Substitutions in a nanobody against a Bacteroidales recombinase family protein

The target is a recombinase family protein from Bacteroidales, possibly a single domain of it: MKGAIYSRVSTEQQDYSKQTNELKDYAKRNGIEVVYVFEEKESGFNNNRPEFEKLRKLTKQDIDIILVWEISRISRRAIYLQQQVQEFTDKGICIYAKKDGFSYHK

The starting binder is a nanobody, numbered sequentially along its chain: EVQLVESGGGLVQAGESLRLSCAASGSLLDALPVGWYRQPPGKQREGVAAILGDDRPFYAESVKGRFAISKANAKNTVYLQMNSLRPEDTAVYYCKVLLDGVDYWGQGTQVTVSS

Folding the sequences together gives this model.
């Protein structure tokens, strides 16, 4: 199973390395090969996020699962969050939100 | 800016059903991400079911096929239909709404499933 990590913090000094390290540990424990790591300092209300756009270009041939700390790392804007989660799950890509203890899948 | 009140919890026997309600006030639930979470005794809160603004719900594997989340926008209410209840479903159930990037939680309703 191939995975991508997406870690996002606000432009404030947040430490996305902790998110990334926690998600790498989860992936290791669960037999997930991390093939991409995207780290971004950007507001969850901002739709112009270069690292997130790289993640959006991935397909089911590239990855099976996206790992995030919580679902709001995808977006803090409700409409965009809905759209992005549907886009990934419609491609057959699962999203696991570790803090939420919840998987979004088709 | 939104207040959430859960109801419908109680004590039931294994195999029975319950329907939880989450009534919202202060804001319309229309198009907002909503979900149900539960905190079993001595454990961390975990996600149960979610609707992210359309009618396609998402479920935890442990409840898939037994629970159904729905949203009635005309009543500004989210429901969780819980069928074939098991003792391991015992928890305080919370609804959550994501509004303008902020999580709003209800106070919770206790569900206890006895064998």
């Amino acid at each position: 199973m191939k995975g991508a990590i997406y870690s996002r913090v606000s432009t404030e000094q947040q430490d996305y390395s902790k998110q990334t390290n926690e998600l790498k540990d989860y992936a290791k424990r669960n037999g997930i090969e991390v093939v991409y790591v995207f780290e971004e300092k950007e507001s969850g209300f901002n739709n112009n996020r270069p690292e997130f756009e790289k993640l959006r270009k991935l397909t089911k041939q590239d990855i099976d699962i996206i790992l995030v700390w919580e679902i709001s790392r995808i977006s803090r804007r409700a409409i965009y969050l809905q759209q992005q989660v549907q886009e990934f799950t419609d491609k057959g890509i699962c999203i696991y939100a570790k803090k939420d203890g919840f998987s979004y899948h088709k | 800016e939104v207040q959430l009140v859960e109801s419908g919890g109680g004590l039931v026997q294994a195999g029975e059903s319950l329907r939880l309600s989450c009534a919202a006030s202060g804001s319309l639930l229309d198009a907002l991400p909503v979900g149900w979470y539960r905190q079993p005794p001595g454990k961390q809160r975990e996600g149960v079911a979610a609707i992210l603004g359309d009618d396609r719900p998402f479920y935890a594997e442990s409840v898939k096929g037994r629970f159904a989340i729905s949203k009635a926008n005309a009543k500004n209410t989210v429901y969780l239909q819980m069928n074939s209840l098991r003792p391991e479903d015992t928890a305080v159930y919370y609804c959550k709404v994501l509004l303008d990037g902020v999580d709003y939680w209800g106070q919770g309703t206790q569900v206890t499933v006895s064998s």

All structures and binding outcomes here are computed predictions, and none has been measured.

Problem: Binder Y59, in CDR2, only grazes target F102, S103 and H105. Could you tell me whether Y59->W improves predicted affinity over the starting design, our first incumbent?

Solution: No, predicted affinity drops. The tryptophan grazes only target F102. Binder Y37 gains a hydrogen bond to target D100, but binder F58 comes off F102, so the larger ring may disturb its neighbor.

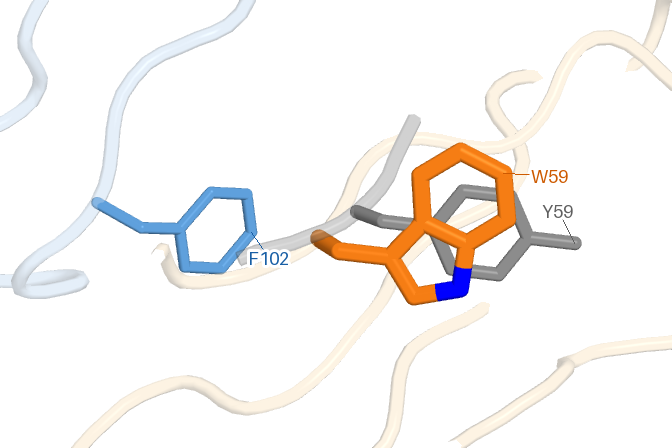
Y59->W beside target F102, with the old side chain gray, the new one orange and target residues blue. Here and below, any dashes link polar atoms that lie close in one sampled model; a bond that most other predictions lack is treated as absent in the text.

Problem: In CDR2, binder L52 rests against target Q82, V85 and Y104, and binder F58 against target V85, F102, Y104 and H105. Does L52->I + F58->Y make the modelled binder stickier?

Solution: No, it is predicted to be about equally sticky, and the incumbent stays. Both positions retain their partners, and the tyrosine adds target T89. Preserving an aliphatic chain and an aromatic ring probably preserves the fit.

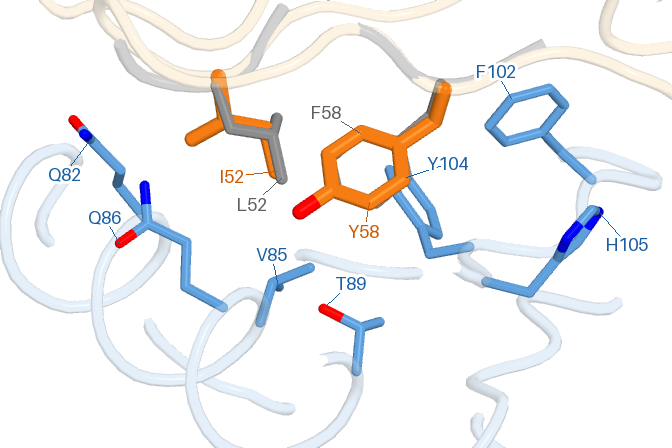
L52->I + F58->Y among target Q82, V85, T89, F102, Y104 and H105.

Problem: L52->T + F58->Q replaces the same pair, which covers target V85 and Y104. Would you keep this mutant or drop it?

Solution: Drop it; predicted binding suffers badly, and no reliable pose emerges. Smaller, polar side chains probably cover this hydrophobic patch poorly, though the two effects cannot be separated.

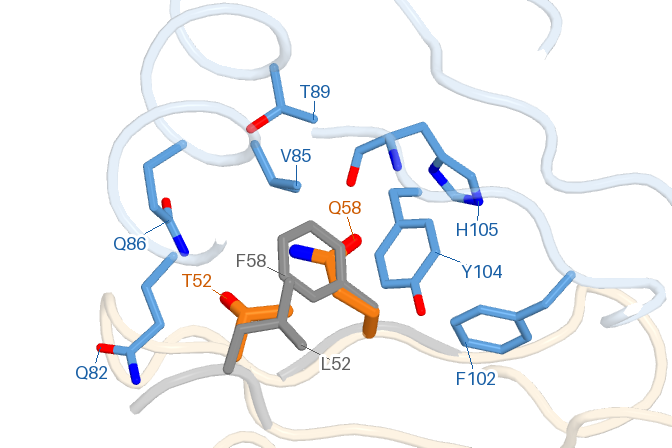
L52->T + F58->Q laid onto the incumbent's pose, near target Q82, V85, F102 and Y104.

Problem: Binder R56, in CDR2, hydrogen-bonds to target T89 and forms a salt bridge with D90, while binder G101, in CDR3, brushes target R76. Does R56->K + G101->T push predicted affinity up or down?

Solution: Down. The lysine finds no lasting partner, although the threonine meets target F45 and R76 and binder L52 gains target L81. Either substitution could be responsible.

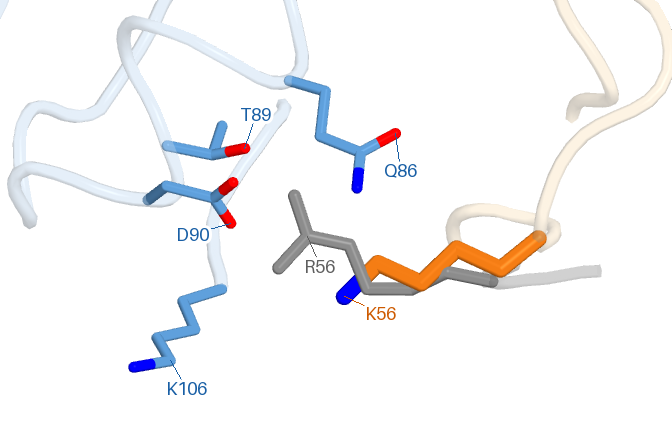
R56->K near target Q86, T89, D90 and K106.

Problem: Binder D55, in CDR2, has no consistent contact with the target. In predicted binding, is D55->G an improvement or a regression?

Solution: An improvement, and it becomes the incumbent. Glycine has no partner either, but binder L52 trades target V85 and Y104 for Q86, binder R56 also reaches Q86, and binder L98 meets target R76. The benefit seems indirect, perhaps from a more flexible turn or the removal of a charge.

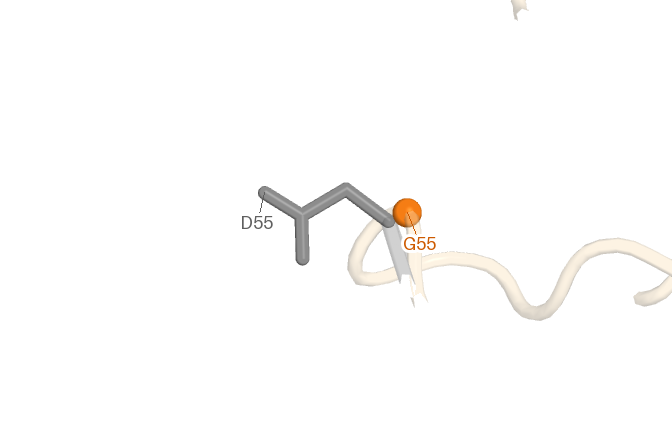
D55->G, with no target residue close enough to draw.

Problem: Binder R56 now lies against target Q86 while bonding to T89 and D90. Would R56->L be expected to bind better or worse than the incumbent?

Solution: Far worse. The mutant cannot be placed on the target with confidence. Leucine's side chain forms no hydrogen bonds and is probably too greasy for this polar stretch of helix.

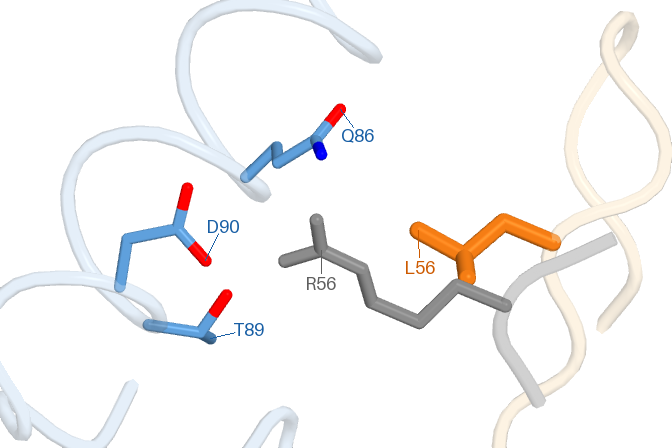
R56->L near target Q86, T89 and D90.

Problem: Binder A31, in CDR1, makes a backbone hydrogen bond to target Q82. Can you say whether A31->Y improves predicted affinity?

Solution: No, predicted affinity drops sharply. The tyrosine merely skims target I79. Binder L52 leaves target Q82 and Q86 for V85, and binder D54 exchanges its hydrogen bond to Q86 for contact with Q82. The bulky ring may unsettle CDR2 while offering little itself.

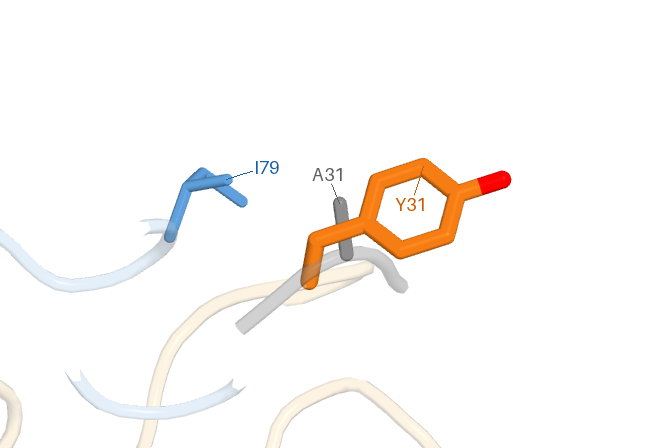
A31->Y beside target I79.

Problem: Binder P33, in CDR1, sits against target A78, and binder G53, in CDR2, makes a backbone hydrogen bond to target Q82. Does P33->Q + G53->S make the modelled binder stickier?

Solution: Yes, it is predicted to be stickier, and both substitutions carry forward. The glutamine hydrogen-bonds to target Y104, while the serine touches target A78 and bonds to its backbone. The pose shifts, bringing binder L32 onto target R76, A78 and L81 and breaking the backbone bonds from binder A31 and G47 to the target. The new contacts plausibly outweigh the losses, but neither substitution can be credited alone.

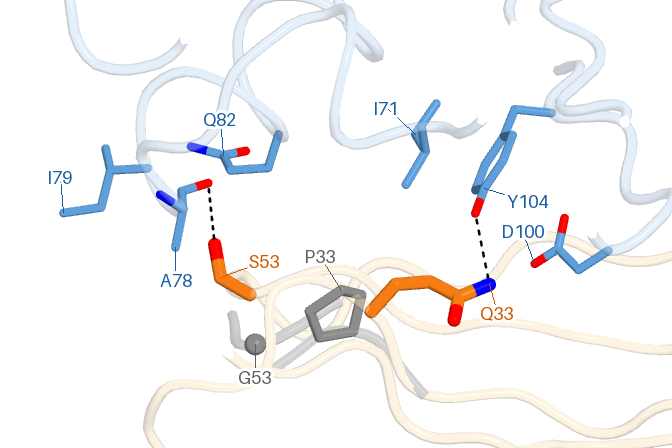
P33->Q + G53->S near target A78, Q82 and Y104, with the old binder laid onto the new pose.

Problem: Binder K96, in CDR3, forms a salt bridge with target D100. Would you keep K96->H or drop it?

Solution: Drop it; predicted binding suffers greatly. Histidine holds no stable contact, binder L52 loses target Y104, and binder Y59 loses its backbone bond to target H105. Shorter and mostly uncharged, histidine probably cannot replace the ion pair.

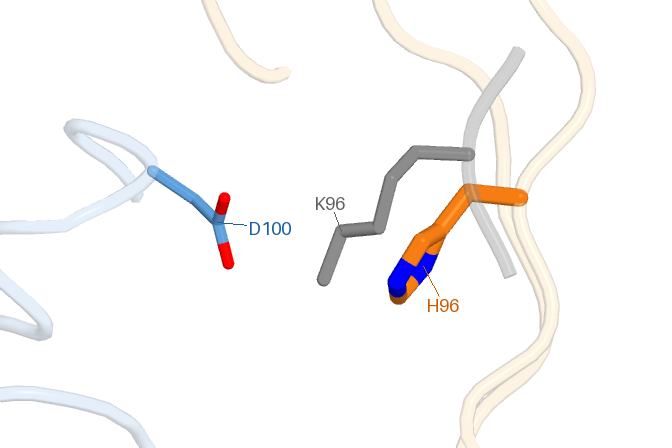
K96->H near target D100.

Problem: Binder L52 contacts target Q82, V85 and Y104, while binder L98, in CDR3, just reaches target I71 and S72. In your opinion, does L52->G + L98->E push predicted affinity up or down?

Solution: Far down, with no dependable pose. Glycine probably leaves a hole in the hydrophobic contact, though the added negative charge may also contribute.

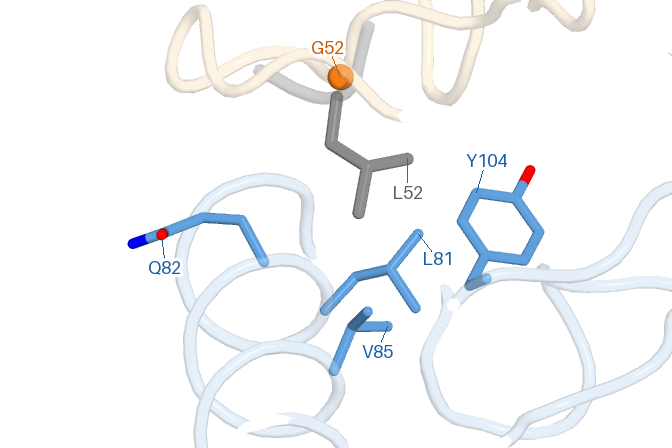
L52->G laid onto the incumbent's pose, near target L81, Q82, V85 and Y104.

Problem: Binder D103, in CDR3, forms a salt bridge with target K99 but lies near the like-charged target E70. For predicted binding, is D103->L an improvement or a regression?

Solution: A large regression. Leucine finds no regular partner. Binder G47 regains its backbone bond to target D100, but binder F58, Y59 and K64 lose contacts with target F102, H105 and K106, respectively. The salt bridge seems to be worth more than relief from the repulsion.

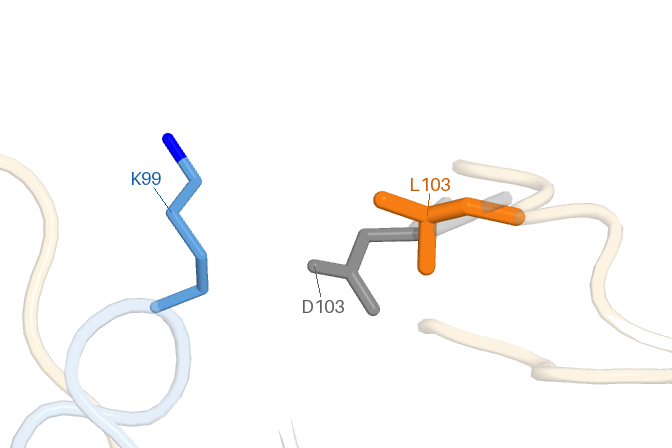
D103->L near target K99.

Problem: Binder L98 lightly touches target I71 and S72. Would L98->Y be expected to bind better or worse than the incumbent?

Solution: Much worse. The tyrosine settles against target S72, and binder L32 swaps target R76 for S72. Binder S53 and D54 gain hydrogen bonds to target Q82, while S53 loses its packing against target A78. These mixed changes do not explain so large a loss.

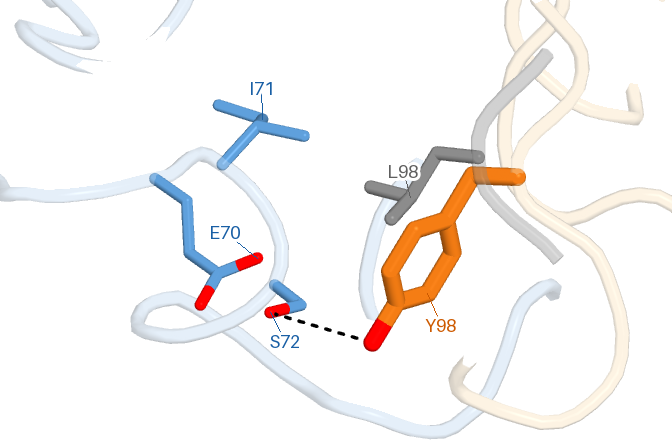
L98->Y beside target E70, I71 and S72.

Problem: Binder S53 touches target A78 and bonds to its backbone, and binder Y59 makes a backbone hydrogen bond to target H105. Could you tell me whether S53->N + Y59->A improves predicted affinity?

Solution: No, predicted affinity drops. The asparagine still touches target A78 and the alanine grazes target F102 and H105, but both hydrogen bonds disappear. Either loss may matter, despite a new backbone bond from binder D54 to target Q82.

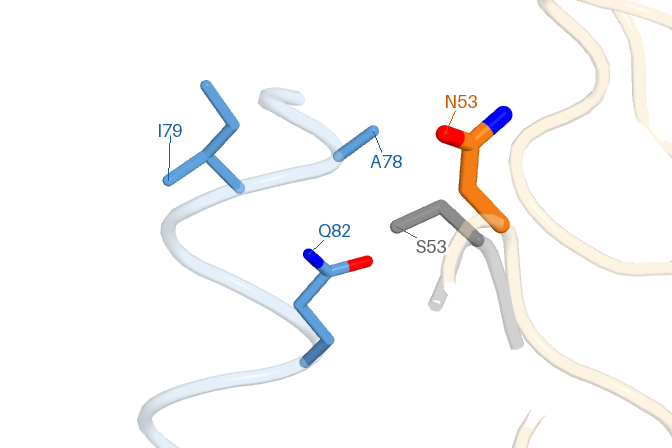
S53->N near target A78, I79 and Q82.

Problem: Binder L32, in CDR1, nestles against target R76, A78 and L81. Does L32->W make the modelled binder stickier?

Solution: No, it is predicted to be far less sticky. Tryptophan spreads over target I71, A78, L81, Q82, V85 and Y104 and hydrogen-bonds to Q82. However, the pose shifts, binder L52 loses target Q82 and V85, and binder S53 loses its bond to A78. The ring apparently wins its contacts at CDR2's expense.

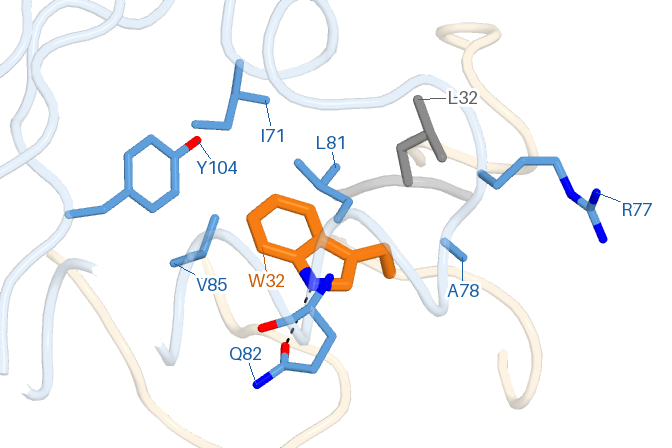
L32->W among target I71, A78, L81, Q82, V85 and Y104.

Problem: Binder F58 lies against target V85, F102 and Y104. Would you keep F58->S or drop it?

Solution: Drop it; predicted binding falls steeply, and the pose becomes uncertain. Serine is probably too small and polar to stand in for a ring in this aromatic cluster.

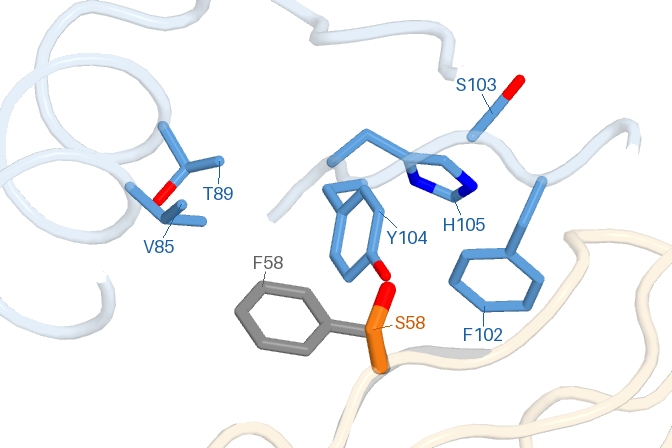
F58->S laid onto the incumbent's pose, near target V85, F102, Y104 and H105.

Problem: Binder L52 still contacts target Q82, V85 and Y104. Does L52->I on its own push predicted affinity up or down?

Solution: Up, making this the incumbent. Isoleucine keeps target Q82 and Y104 and exchanges V85 for I71 and L81. Binder R56 regains its salt bridge with target D90, and binder F58 adds target T89. Branching nearer the backbone may fit this hydrophobic patch better. The earlier neutral result came alongside F58->Y and before the pose shifted.

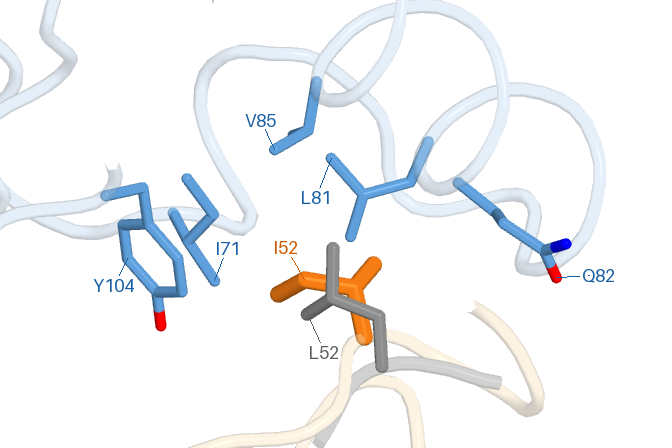
L52->I among target I71, L81, Q82, V85 and Y104.

Problem: Binder R56 touches target Q86, hydrogen-bonds to T89 and pairs with D90. In predicted binding, is R56->N an improvement or a regression?

Solution: Neither; it performs on par, and the incumbent stays. Asparagine only brushes target Q86, while binder I52 gains target V85. The salt bridge thus appears dispensable in this design, and a small polar residue may suit the site better than leucine did.

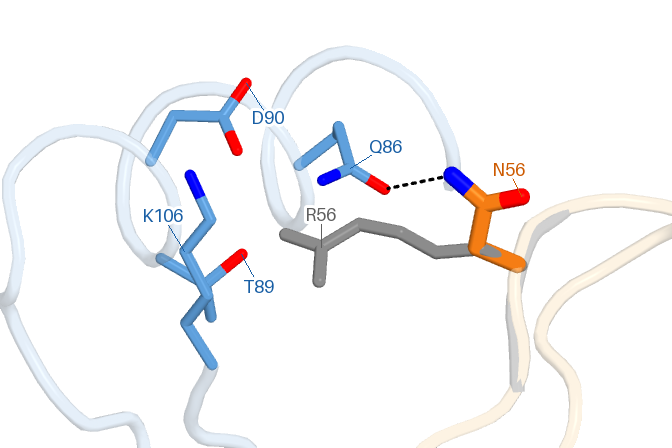
R56->N near target Q86, T89, D90 and K106.

Problem: Binder Q33 hydrogen-bonds to target Y104, and binder R56 engages target Q86, T89 and D90. Would Q33->F + R56->T be expected to bind better or worse than the incumbent?

Solution: Far worse, with no trustworthy pose. Phenylalanine cannot make glutamine's hydrogen bond and may crowd the site, but the threonine could share the blame.

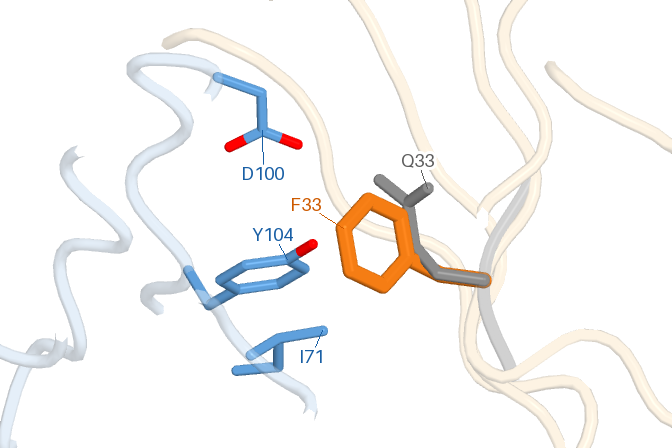
Q33->F laid onto the incumbent's pose, near target I71, D100 and Y104.

The best design carries P33->Q + L52->I + G53->S + D55->G and is predicted to bind far better than the start, with a confidently modelled interface: EVQLVESGGGLVQAGESLRLSCAASGSLLDALQVGWYRQPPGKQREGVAAIISDGRPFYAESVKGRFAISKANAKNTVYLQMNSLRPEDTAVYYCKVLLDGVDYWGQGTQVTVSS

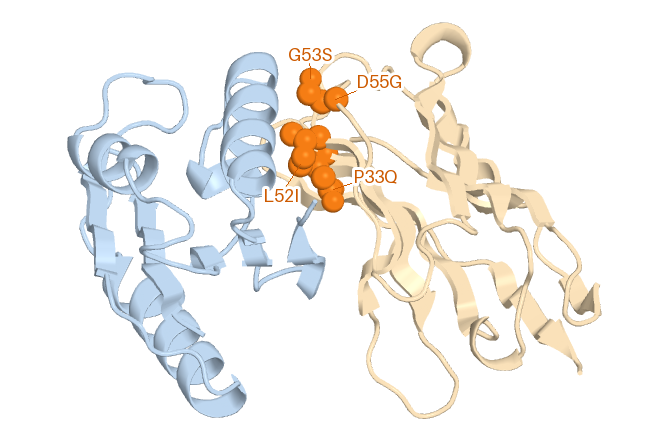
The final complex, with the target pale blue, the binder pale orange and the side chains that differ from the start as orange spheres.

The predictions favor a hydrophobic center of well-matched sizes. That means isoleucine at binder position 52 against target I71, L81 and Y104, an aromatic ring at binder 58 against target V85, F102 and Y104, and leucine at binder 32 against target R76, A78 and L81.

Around this center they favor binder Q33 and S53, introduced as a pair, facing target Y104 and A78, and glycine at binder 55. Binder K96 and D103 supply opposite charges for target D100 and K99. Binder position 56 accepts arginine or asparagine.

They disfavor small or polar replacements at binder 52 and 58, leucine at 56, and removal of either of those CDR3 charges. They also disfavor larger aromatic side chains at binder 31, 32, 59 and 98, even where the new ring touches more of the target.